Target, a putative capsid protein from Circoviridae: MAYRRRRYRVGRRRRPLLLRRRRRIFRRRVVKPLGRGSMHAKLTRVSVETVNHKGTSVWNGAFSPTDFKEFNRLIHNFESCTFRKFVIRVIPWQNVANNSTSSVPLYCIVPWHRPETLSADWDAYTSIDRAKIRSQVRPGRQMWVPNICQPGYTAGQENKTFVNSYLWKPVISRNFTTESTYPTIFGGLVAFQGDPSFEAGMSKFTIIVDAYVTFNNQNIFGV

Starting binder, a 120-residue nanobody: QVQLQESGGGLVQPGGSLRLSCAASGSTISGYNMGWYRQDPGKGRELVALISRGGKTKYAGSVKGRFTISRDNAKNTVYLEMSSLKPEDTAVYYCNAGYVRGNMRSLLFWGQGTQVTVSS

A model of the two together, with the target as the first chain:
Amino acid sequence: MAYRRRRYRVGRRRRPLLLRRRRRIFRRRVVKPLGRGSMHAKLTRVSVETVNHKGTSVWNGAFSPTDFKEFNRLIHNFESCTFRKFVIRVIPWQNVANNSTSSVPLYCIVPWHRPETLSADWDAYTSIDRAKIRSQVRPGRQMWVPNICQPGYTAGQENKTFVNSYLWKPVISRNFTTESTYPTIFGGLVAFQGDPSFEAGMSKFTIIVDAYVTFNNQNIFGV
Amino acid sequence: QVQLQESGGGLVQPGGSLRLSCAASGSTISGYNMGWYRQDPGKGRELVALISRGGKTKYAGSVKGRFTISRDNAKNTVYLEMSSLKPEDTAVYYCNAGYVRGNMRSLLFWGQGTQVTVSS
Repeated sequence: MAYRRRRYRVGRRRRPLLLRRRRRIFRRRVVKPLGRGSMHAKLTRVSVETVNHKGTSVWNGAFSPTDFKEFNRLIHNFESCTFRKFVIRVIPWQNVANNSTSSVPLYCIVPWHRPETLSADWDAYTSIDRAKIRSQVRPGRQMWVPNICQPGYTAGQENKTFVNSYLWKPVISRNFTTESTYPTIFGGLVAFQGDPSFEAGMSKFTIIVDAYVTFNNQNIFGV
Repeated sequence: QVQLQESGGGLVQPGGSLRLSCAASGSTISGYNMGWYRQDPGKGRELVALISRGGKTKYAGSVKGRFTISRDNAKNTVYLEMSSLKPEDTAVYYCNAGYVRGNMRSLLFWGQGTQVTVSS
């Protein structure tokens, strides 16, 4: 509901115009046409997570493209899509510490772009450059460039050095059979502080992941 | 709430073998995913091996093929069989009882650790 007639716009739109109507909802676009059958989209996944204060918990933003319902619906009309940006929002259900002698533990959002091996040491996450630290009663938001992470090694020797290869802003081609799987896409991690010495308790969070993608229509081929 | 106690660590020469045990009390381990982690002084704990409630296993790349995790729910115990030990395997080894749901992994309960030292 939105336009000055405020009732009409469009931001939530509105109306009118009237004419109106249409001025110009285009100011905020989730989907942006690029011509030639390309489309920008925002794919959203929502989860509710419960965190026990007695131990460290980690939520790794590692997804198959198929974990987003809109990807499954849209990809059939395109040949590929490019994952450009992940935005992670952490929304606590608790908004105050309700005990005069207790504090609610912390969490952090960090740039993590590979499988998580799950460090038990909370300081391992907070020491990561660009870690964003929050109380478990405060919302947090951060964005990262997503990637595929592929392991590799140095060739030519029996003693191989293990090395990760990072493919940023990956282009994902449509699978034509159900036997093929999509690669895992990484886009950040949330670590929740916990320790056996803390007071017993639990926190709840809604975690929202917005994946910003461009769907490409290579079936047209032109160009 | 489960309490965990590790045992079986010690000094061993390179190429040697050890078996670590993690005895649980206070609750059965059958409802938990169990794991072994290791830590050098001044560093964080890193994953070594995981075994799910259903018996599926995963290993860190550095130990795959050399280490084996197993669980015996009737004895309420988890084991780590370590073979072909190398000096870089020297660490304090910790047992963990945890939970995995979707993208979330939680490290709920820890033992006190057992030292493994691999040196000539």

Residues were numbered sequentially along each chain, not by an antibody scheme. Structures and outcomes alike were computed rather than measured, with changes in binding reflecting a model's assessment of each predicted interface.

The site comprised a target strand around Ser57 to Asn60, its neighbouring strands, and a loop around Leu118 and Ala120. The binder's CDR3 ran alongside the strand, with Asn103, Arg105 and Leu107 making backbone hydrogen bonds to target Asn60, Val58 and Thr56, respectively. Edits below refer to the binder, and each was applied to the incumbent, the best design so far.

## Design 1

The pair p.Leu107Met + p.Leu108Ser was likely a major setback. In CDR3, Leu107 had rested against target Leu118 and Ala120, and Leu108 against target Asn52. The variant could not be placed reliably. A more flexible methionine and a small polar serine may have supplied too little nonpolar support.

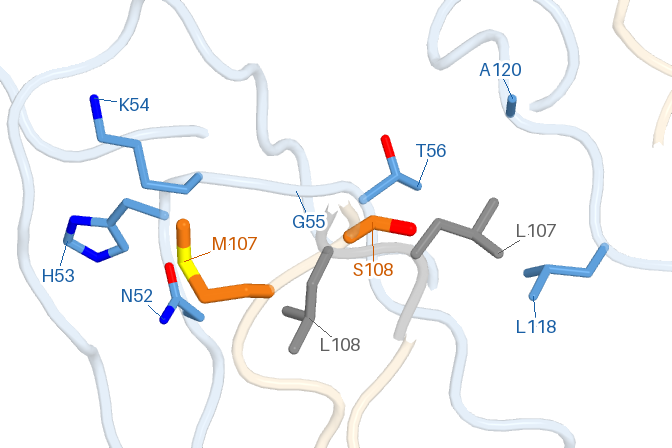
The p.Leu107Met + p.Leu108Ser variant laid onto the earlier pose near target Asn52, Leu118 and Ala120, with old side chains gray, new ones orange and target residues blue. Only one of the repeated predictions is pictured each time, with dashes for its possible hydrogen bonds; the text follows the consensus of the predictions, so the two can differ.

## Design 2

Under p.Asn103Gly + p.Leu108Tyr, predicted binding was far worse. Asn103 had lain against target Trp59 and Phe63 and hydrogen-bonded to the backbone of Asn60 and Ala62. No dependable pose emerged. Glycine removed that side chain and probably loosened CDR3, though the bulkier Tyr108 could also have contributed.

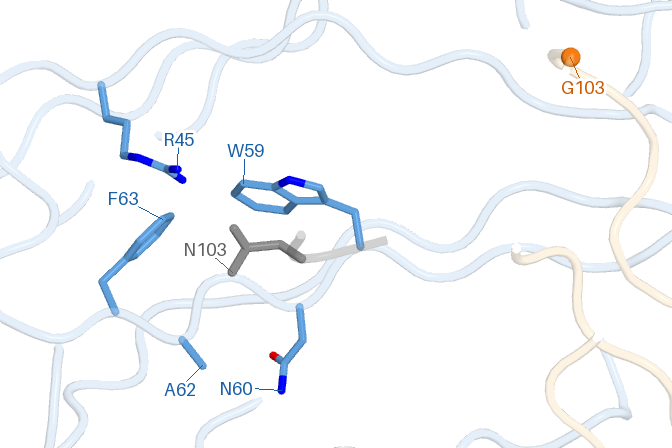
The p.Asn103Gly edit laid onto the earlier pose, beside target Trp59, Asn60, Ala62 and Phe63.

## Design 3

Relative to the incumbent, p.Leu107Tyr greatly strengthened the predicted association. Tyrosine kept the backbone bond to target Thr56 and the contact with Ala120, and traded Leu118 for packing against Thr56 and Ser119. Its broad ring seemed to bridge strand and loop better than leucine. Binder Arg45 also gained a backbone hydrogen bond to target Asp121. This design became the incumbent.

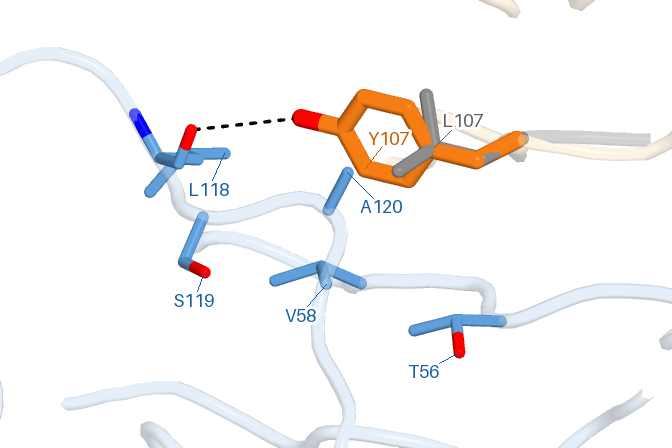
The p.Leu107Tyr edit among target Thr56, Leu118, Ser119 and Ala120.

## Design 4

Once p.Gly54Asp + p.Met104Phe + p.Arg105Ile was made, the binder was expected to grip more tightly. Phe104 kept methionine's contacts, including target Trp59 and Phe192, and reached Val51 as well. Ile105 preserved the backbone bond to target Val58 and added packing against Leu118. CDR2 position 54 had no lasting contact before or after. Binder Tyr37 and Leu50 also engaged the target loop. Fuller hydrophobic packing plausibly helped, though no edit was isolated. All three were carried forward.

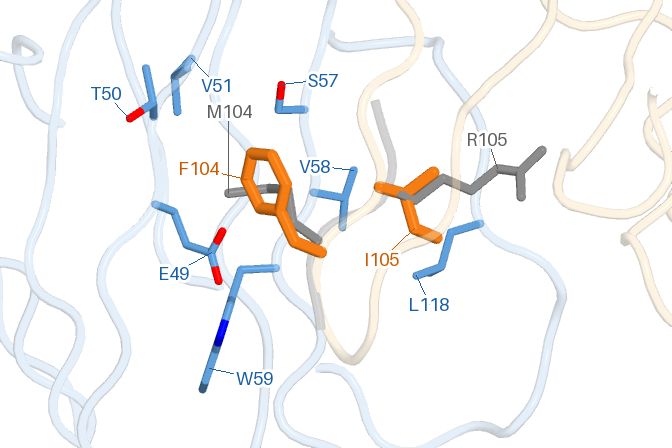
The p.Met104Phe and p.Arg105Ile edits near target Val51, Val58, Trp59 and Leu118.

## Design 5

Applied to the incumbent, p.Phe104His + p.Tyr107Gln strongly disfavored modelled binding. Phe104 had occupied the patch around target Trp59, while Tyr107 had spanned strand and loop and hydrogen-bonded to the Leu118 backbone. With smaller, more polar replacements the pose was uncertain, suggesting that at least one site needed its larger ring.

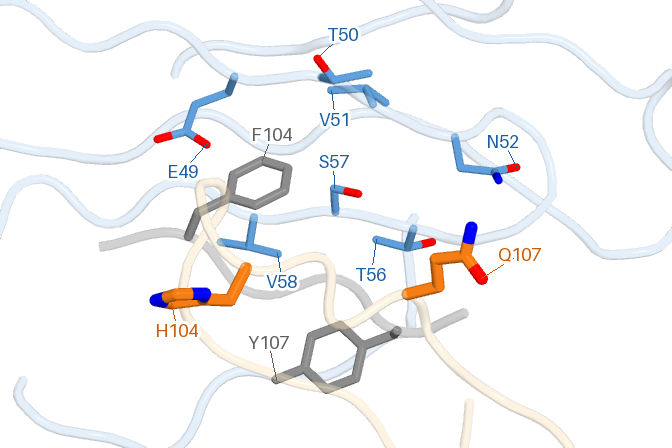
The p.Phe104His + p.Tyr107Gln variant laid onto the earlier pose, near target Glu49, Val51, Thr56 and Ser57.

## Design 6

With p.Asn33Asp, predicted binding came out weaker. Asn33 in CDR1 had only grazed target Thr117 and Leu118, and aspartate made no lasting contact. Binder Tyr37 and Leu50 lost their holds on that loop, although binder Arg45 gained a salt bridge to target Asp121. A negative charge may have been unwelcome beside a loop already carrying acidic residues.

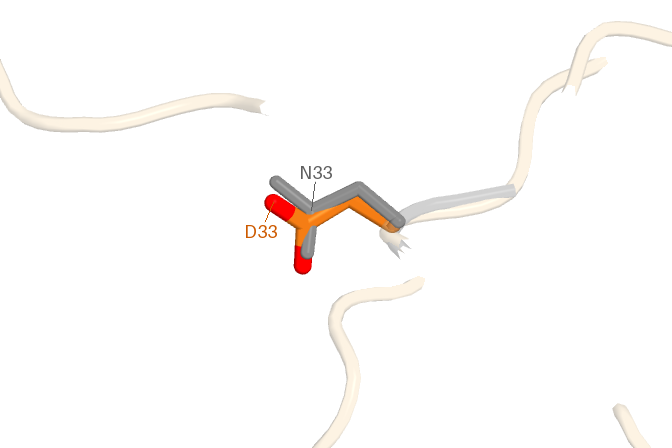
The p.Asn33Asp edit, with the old binder laid onto the new pose and no target residue close enough to draw.

## Design 7

The set p.Asn96Leu + p.Ile105Val + p.Tyr107Trp was likely a wash. Trp107 reproduced tyrosine's contacts, including the hydrogen bond to the target Leu118 backbone. The shorter Val105 kept its backbone pairing but lost Leu118 packing, and position 96 still only brushed target Ala120. Another large ring with a hydrogen-bond donor appeared acceptable at 107. The incumbent stayed.

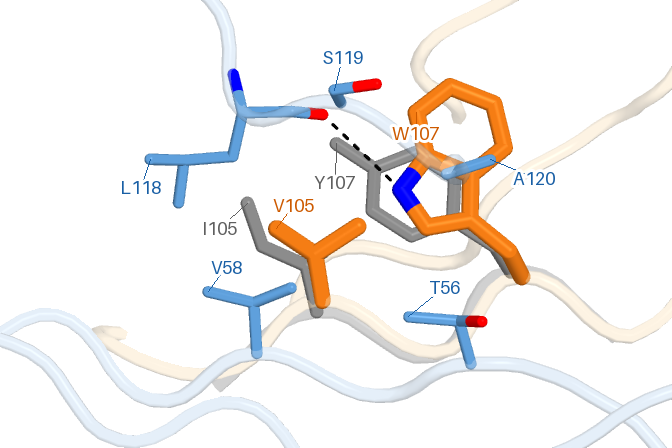
The p.Tyr107Trp and p.Ile105Val edits beside target Thr56, Val58, Leu118 and Ala120.

## Design 8

Under p.Ser52Leu + p.Tyr107Val + p.Leu108Asp, computed binding was much worse. Ser52 in CDR2 had met target Thr117, and Leu108 had lain against target Asn52 and Lys54. The variant found no convincing placement. Valine was probably too short to replace the bridging tyrosine, but added bulk at 52 or charge at 108 could have shared the blame.

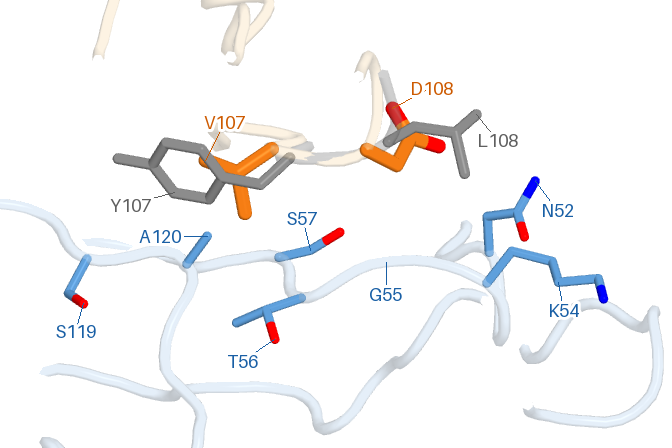
The p.Tyr107Val and p.Leu108Asp edits near target Asn52, Lys54, Thr56 and Ala120.

## Design 9

Relative to the incumbent, p.Leu50Thr + p.Lys56Leu + p.Ser106Trp sharply weakened the predicted association. In CDR2, Thr50 lost leucine's packing along target Thr117 to Ser119, and Leu56 lost a faint touch on Thr117. Trp106, replacing a lightly engaged serine, met target Ser57 and hydrogen-bonded to the target Thr50 backbone. Those gains apparently could not offset a looser hold on the loop, where binder Lys58 also lost its salt bridge to target Glu116.

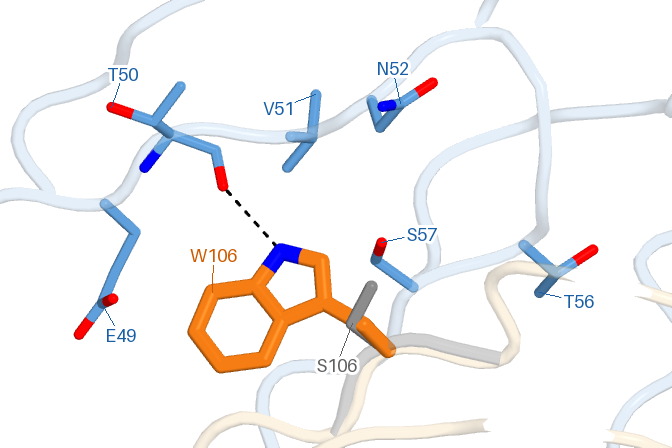
The p.Ser106Trp edit beside target Thr50, Thr56 and Ser57.

## Design 10

Once p.Asn103Arg + p.Ile105Arg + p.Tyr107Phe was made, the modelled grip was far looser. Arg103 formed a salt bridge with target Asp67 but sat close to the like charge of target Arg45. Arg105 lost isoleucine's packing against target Leu118, and Phe107, lacking a hydroxyl, lost the hydrogen bond to that residue's backbone. The pose shifted, and binder Tyr37 and Leu50 lost loop contacts. Repulsion and weaker loop anchoring were both plausible causes.

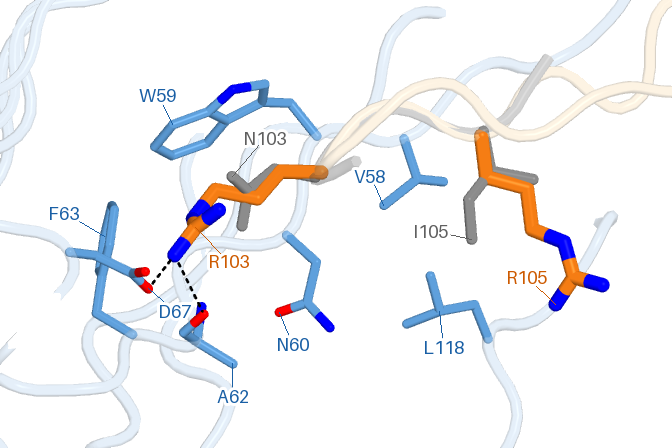
The p.Asn103Arg and p.Ile105Arg edits near target Trp59, Asn60, Asp67 and Leu118.

## Design 11

Applied to the incumbent, p.Tyr107Pro + p.Leu108Ala was predicted to disfavor binding heavily. No trustworthy pose remained. Proline lacks both the aromatic ring and a backbone NH, so it probably disrupted pairing with target Thr56, while alanine offered little to target Asn52 and Lys54.

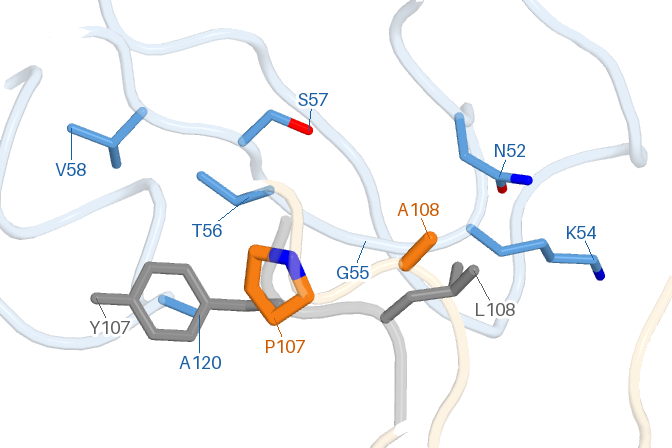
The p.Tyr107Pro + p.Leu108Ala edits near target Asn52, Lys54, Thr56 and Ala120.

## Design 12

With p.Ser52Thr + p.Asn96Ser, computed binding came out stronger. Thr52 met target Thr117 as serine had, while Ser96 gave up a marginal touch on target Ala120. The gains lay in the framework: binder Tyr37 reached target Ser119, Arg45 reached Pro196, and Leu47 made a backbone hydrogen bond to Asp121. The binder may have settled closer, but the edited residues' own contacts did not explain the result. Both edits were kept.

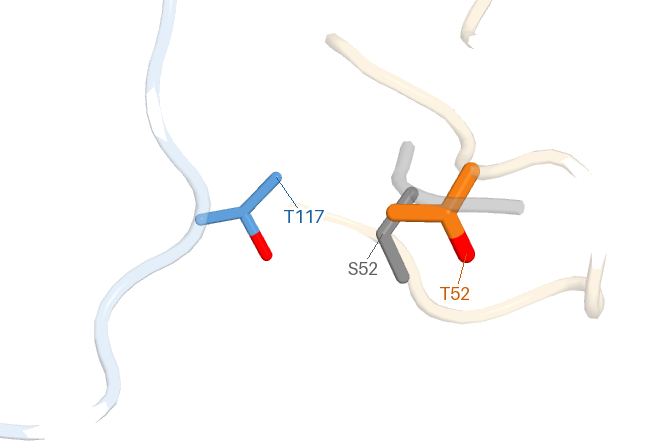
The p.Ser52Thr edit beside target Thr117.

## Design 13

The edit p.Ile105Tyr was likely neutral. Tyrosine retained the backbone bond to target Val58 and the packing against Leu118, while binder Asn103 lost contact with target Trp59. The larger ring seemed to add nothing over isoleucine, and the incumbent was retained.

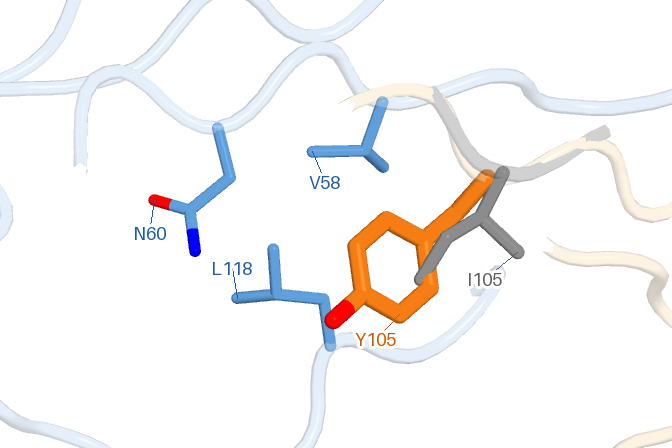
The p.Ile105Tyr edit near target Val58, Asn60 and Leu118.

## Design 14

Under p.Tyr99Leu + p.Phe104Leu + p.Tyr107Met, predicted binding was far worse. CDR3 position 99 had no stable contact either way, and Leu104 touched the same target residues as phenylalanine. Met107 kept target Thr56 and Ala120 but lost Leu118 and Ser119, and binder Tyr37 and Leu47 also lost loop contacts. This pointed toward the missing ring at 107, without isolating it.

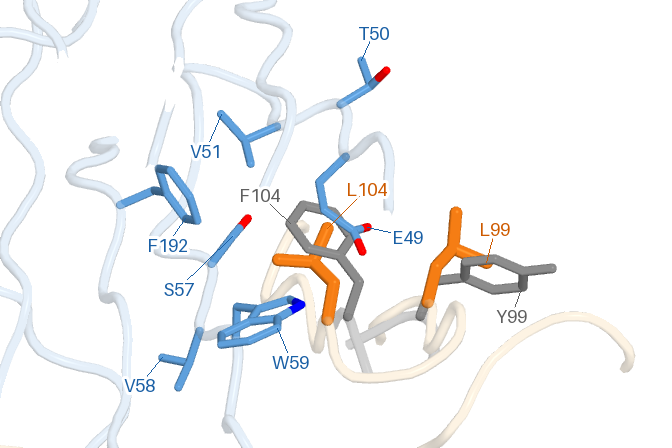
The p.Phe104Leu and p.Tyr99Leu edits, with target Glu49, Val51, Trp59 and Phe192.

## Design 15

Relative to the incumbent, p.Thr52Ile + p.Asn103Ser + p.Ile105Trp greatly weakened the modelled association, leaving no reliable pose. Serine may have been too short to reproduce asparagine's hydrogen bonds to target Asn60 and Ala62. Crowding from Ile52 near target Thr117 or Trp105 near Leu118 was also possible.

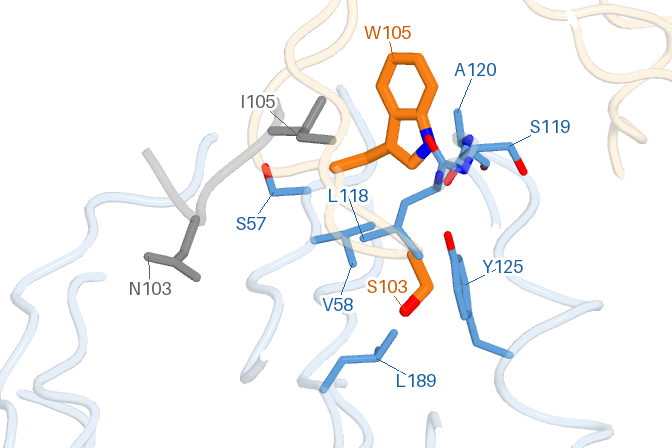
The p.Asn103Ser and p.Ile105Trp edits laid onto the earlier pose, with target Val58, Leu118 and Tyr125.

## What the predictions favored

The best was Design 12, carrying p.Ser52Thr + p.Gly54Asp + p.Asn96Ser + p.Met104Phe + p.Arg105Ile + p.Leu107Tyr. It had a confidently modelled interface and far better predicted binding than the start.

Final sequence: QVQLQESGGGLVQPGGSLRLSCAASGSTISGYNMGWYRQDPGKGRELVALITRDGKTKYAGSVKGRFTISRDNAKNTVYLEMSSLKPEDTAVYYCSAGYVRGNFISYLFWGQGTQVTVSS

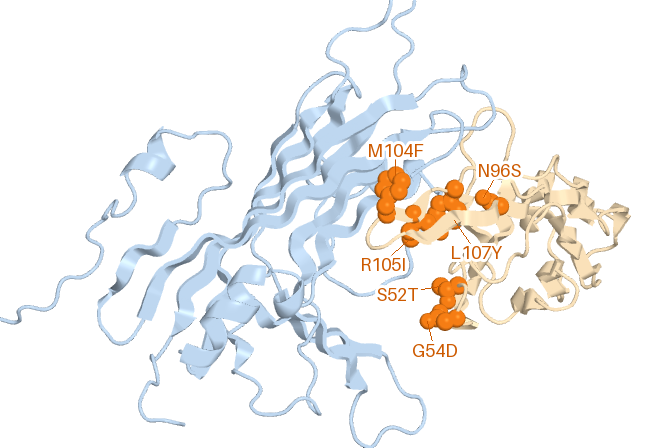
The final complex, with the target pale blue, the binder pale orange and side chains that differ from the start as orange spheres.

The predictions favored a CDR3 paired backbone to backbone with target Thr56, Val58 and Asn60. The clearest preference was at binder 107, for a large ring able to donate a hydrogen bond to the target loop: tyrosine, or probably tryptophan. They also favored asparagine at 103, a hydrophobe such as phenylalanine at 104 against target Trp59 and Phe192, and isoleucine or tyrosine at 105 against target Leu118. Binder Tyr37, Leu47, Leu50 and a small residue at 52 supported the target loop from Thr117 to Asp121.

The predictions argued against aspartate at binder 33, nonaromatic replacements for Tyr107, enlarging 52 beyond threonine, and replacing Leu50, Asn103 or Leu108. Apart from aspartate at 33, those cautions rested on combined edits and remained tentative.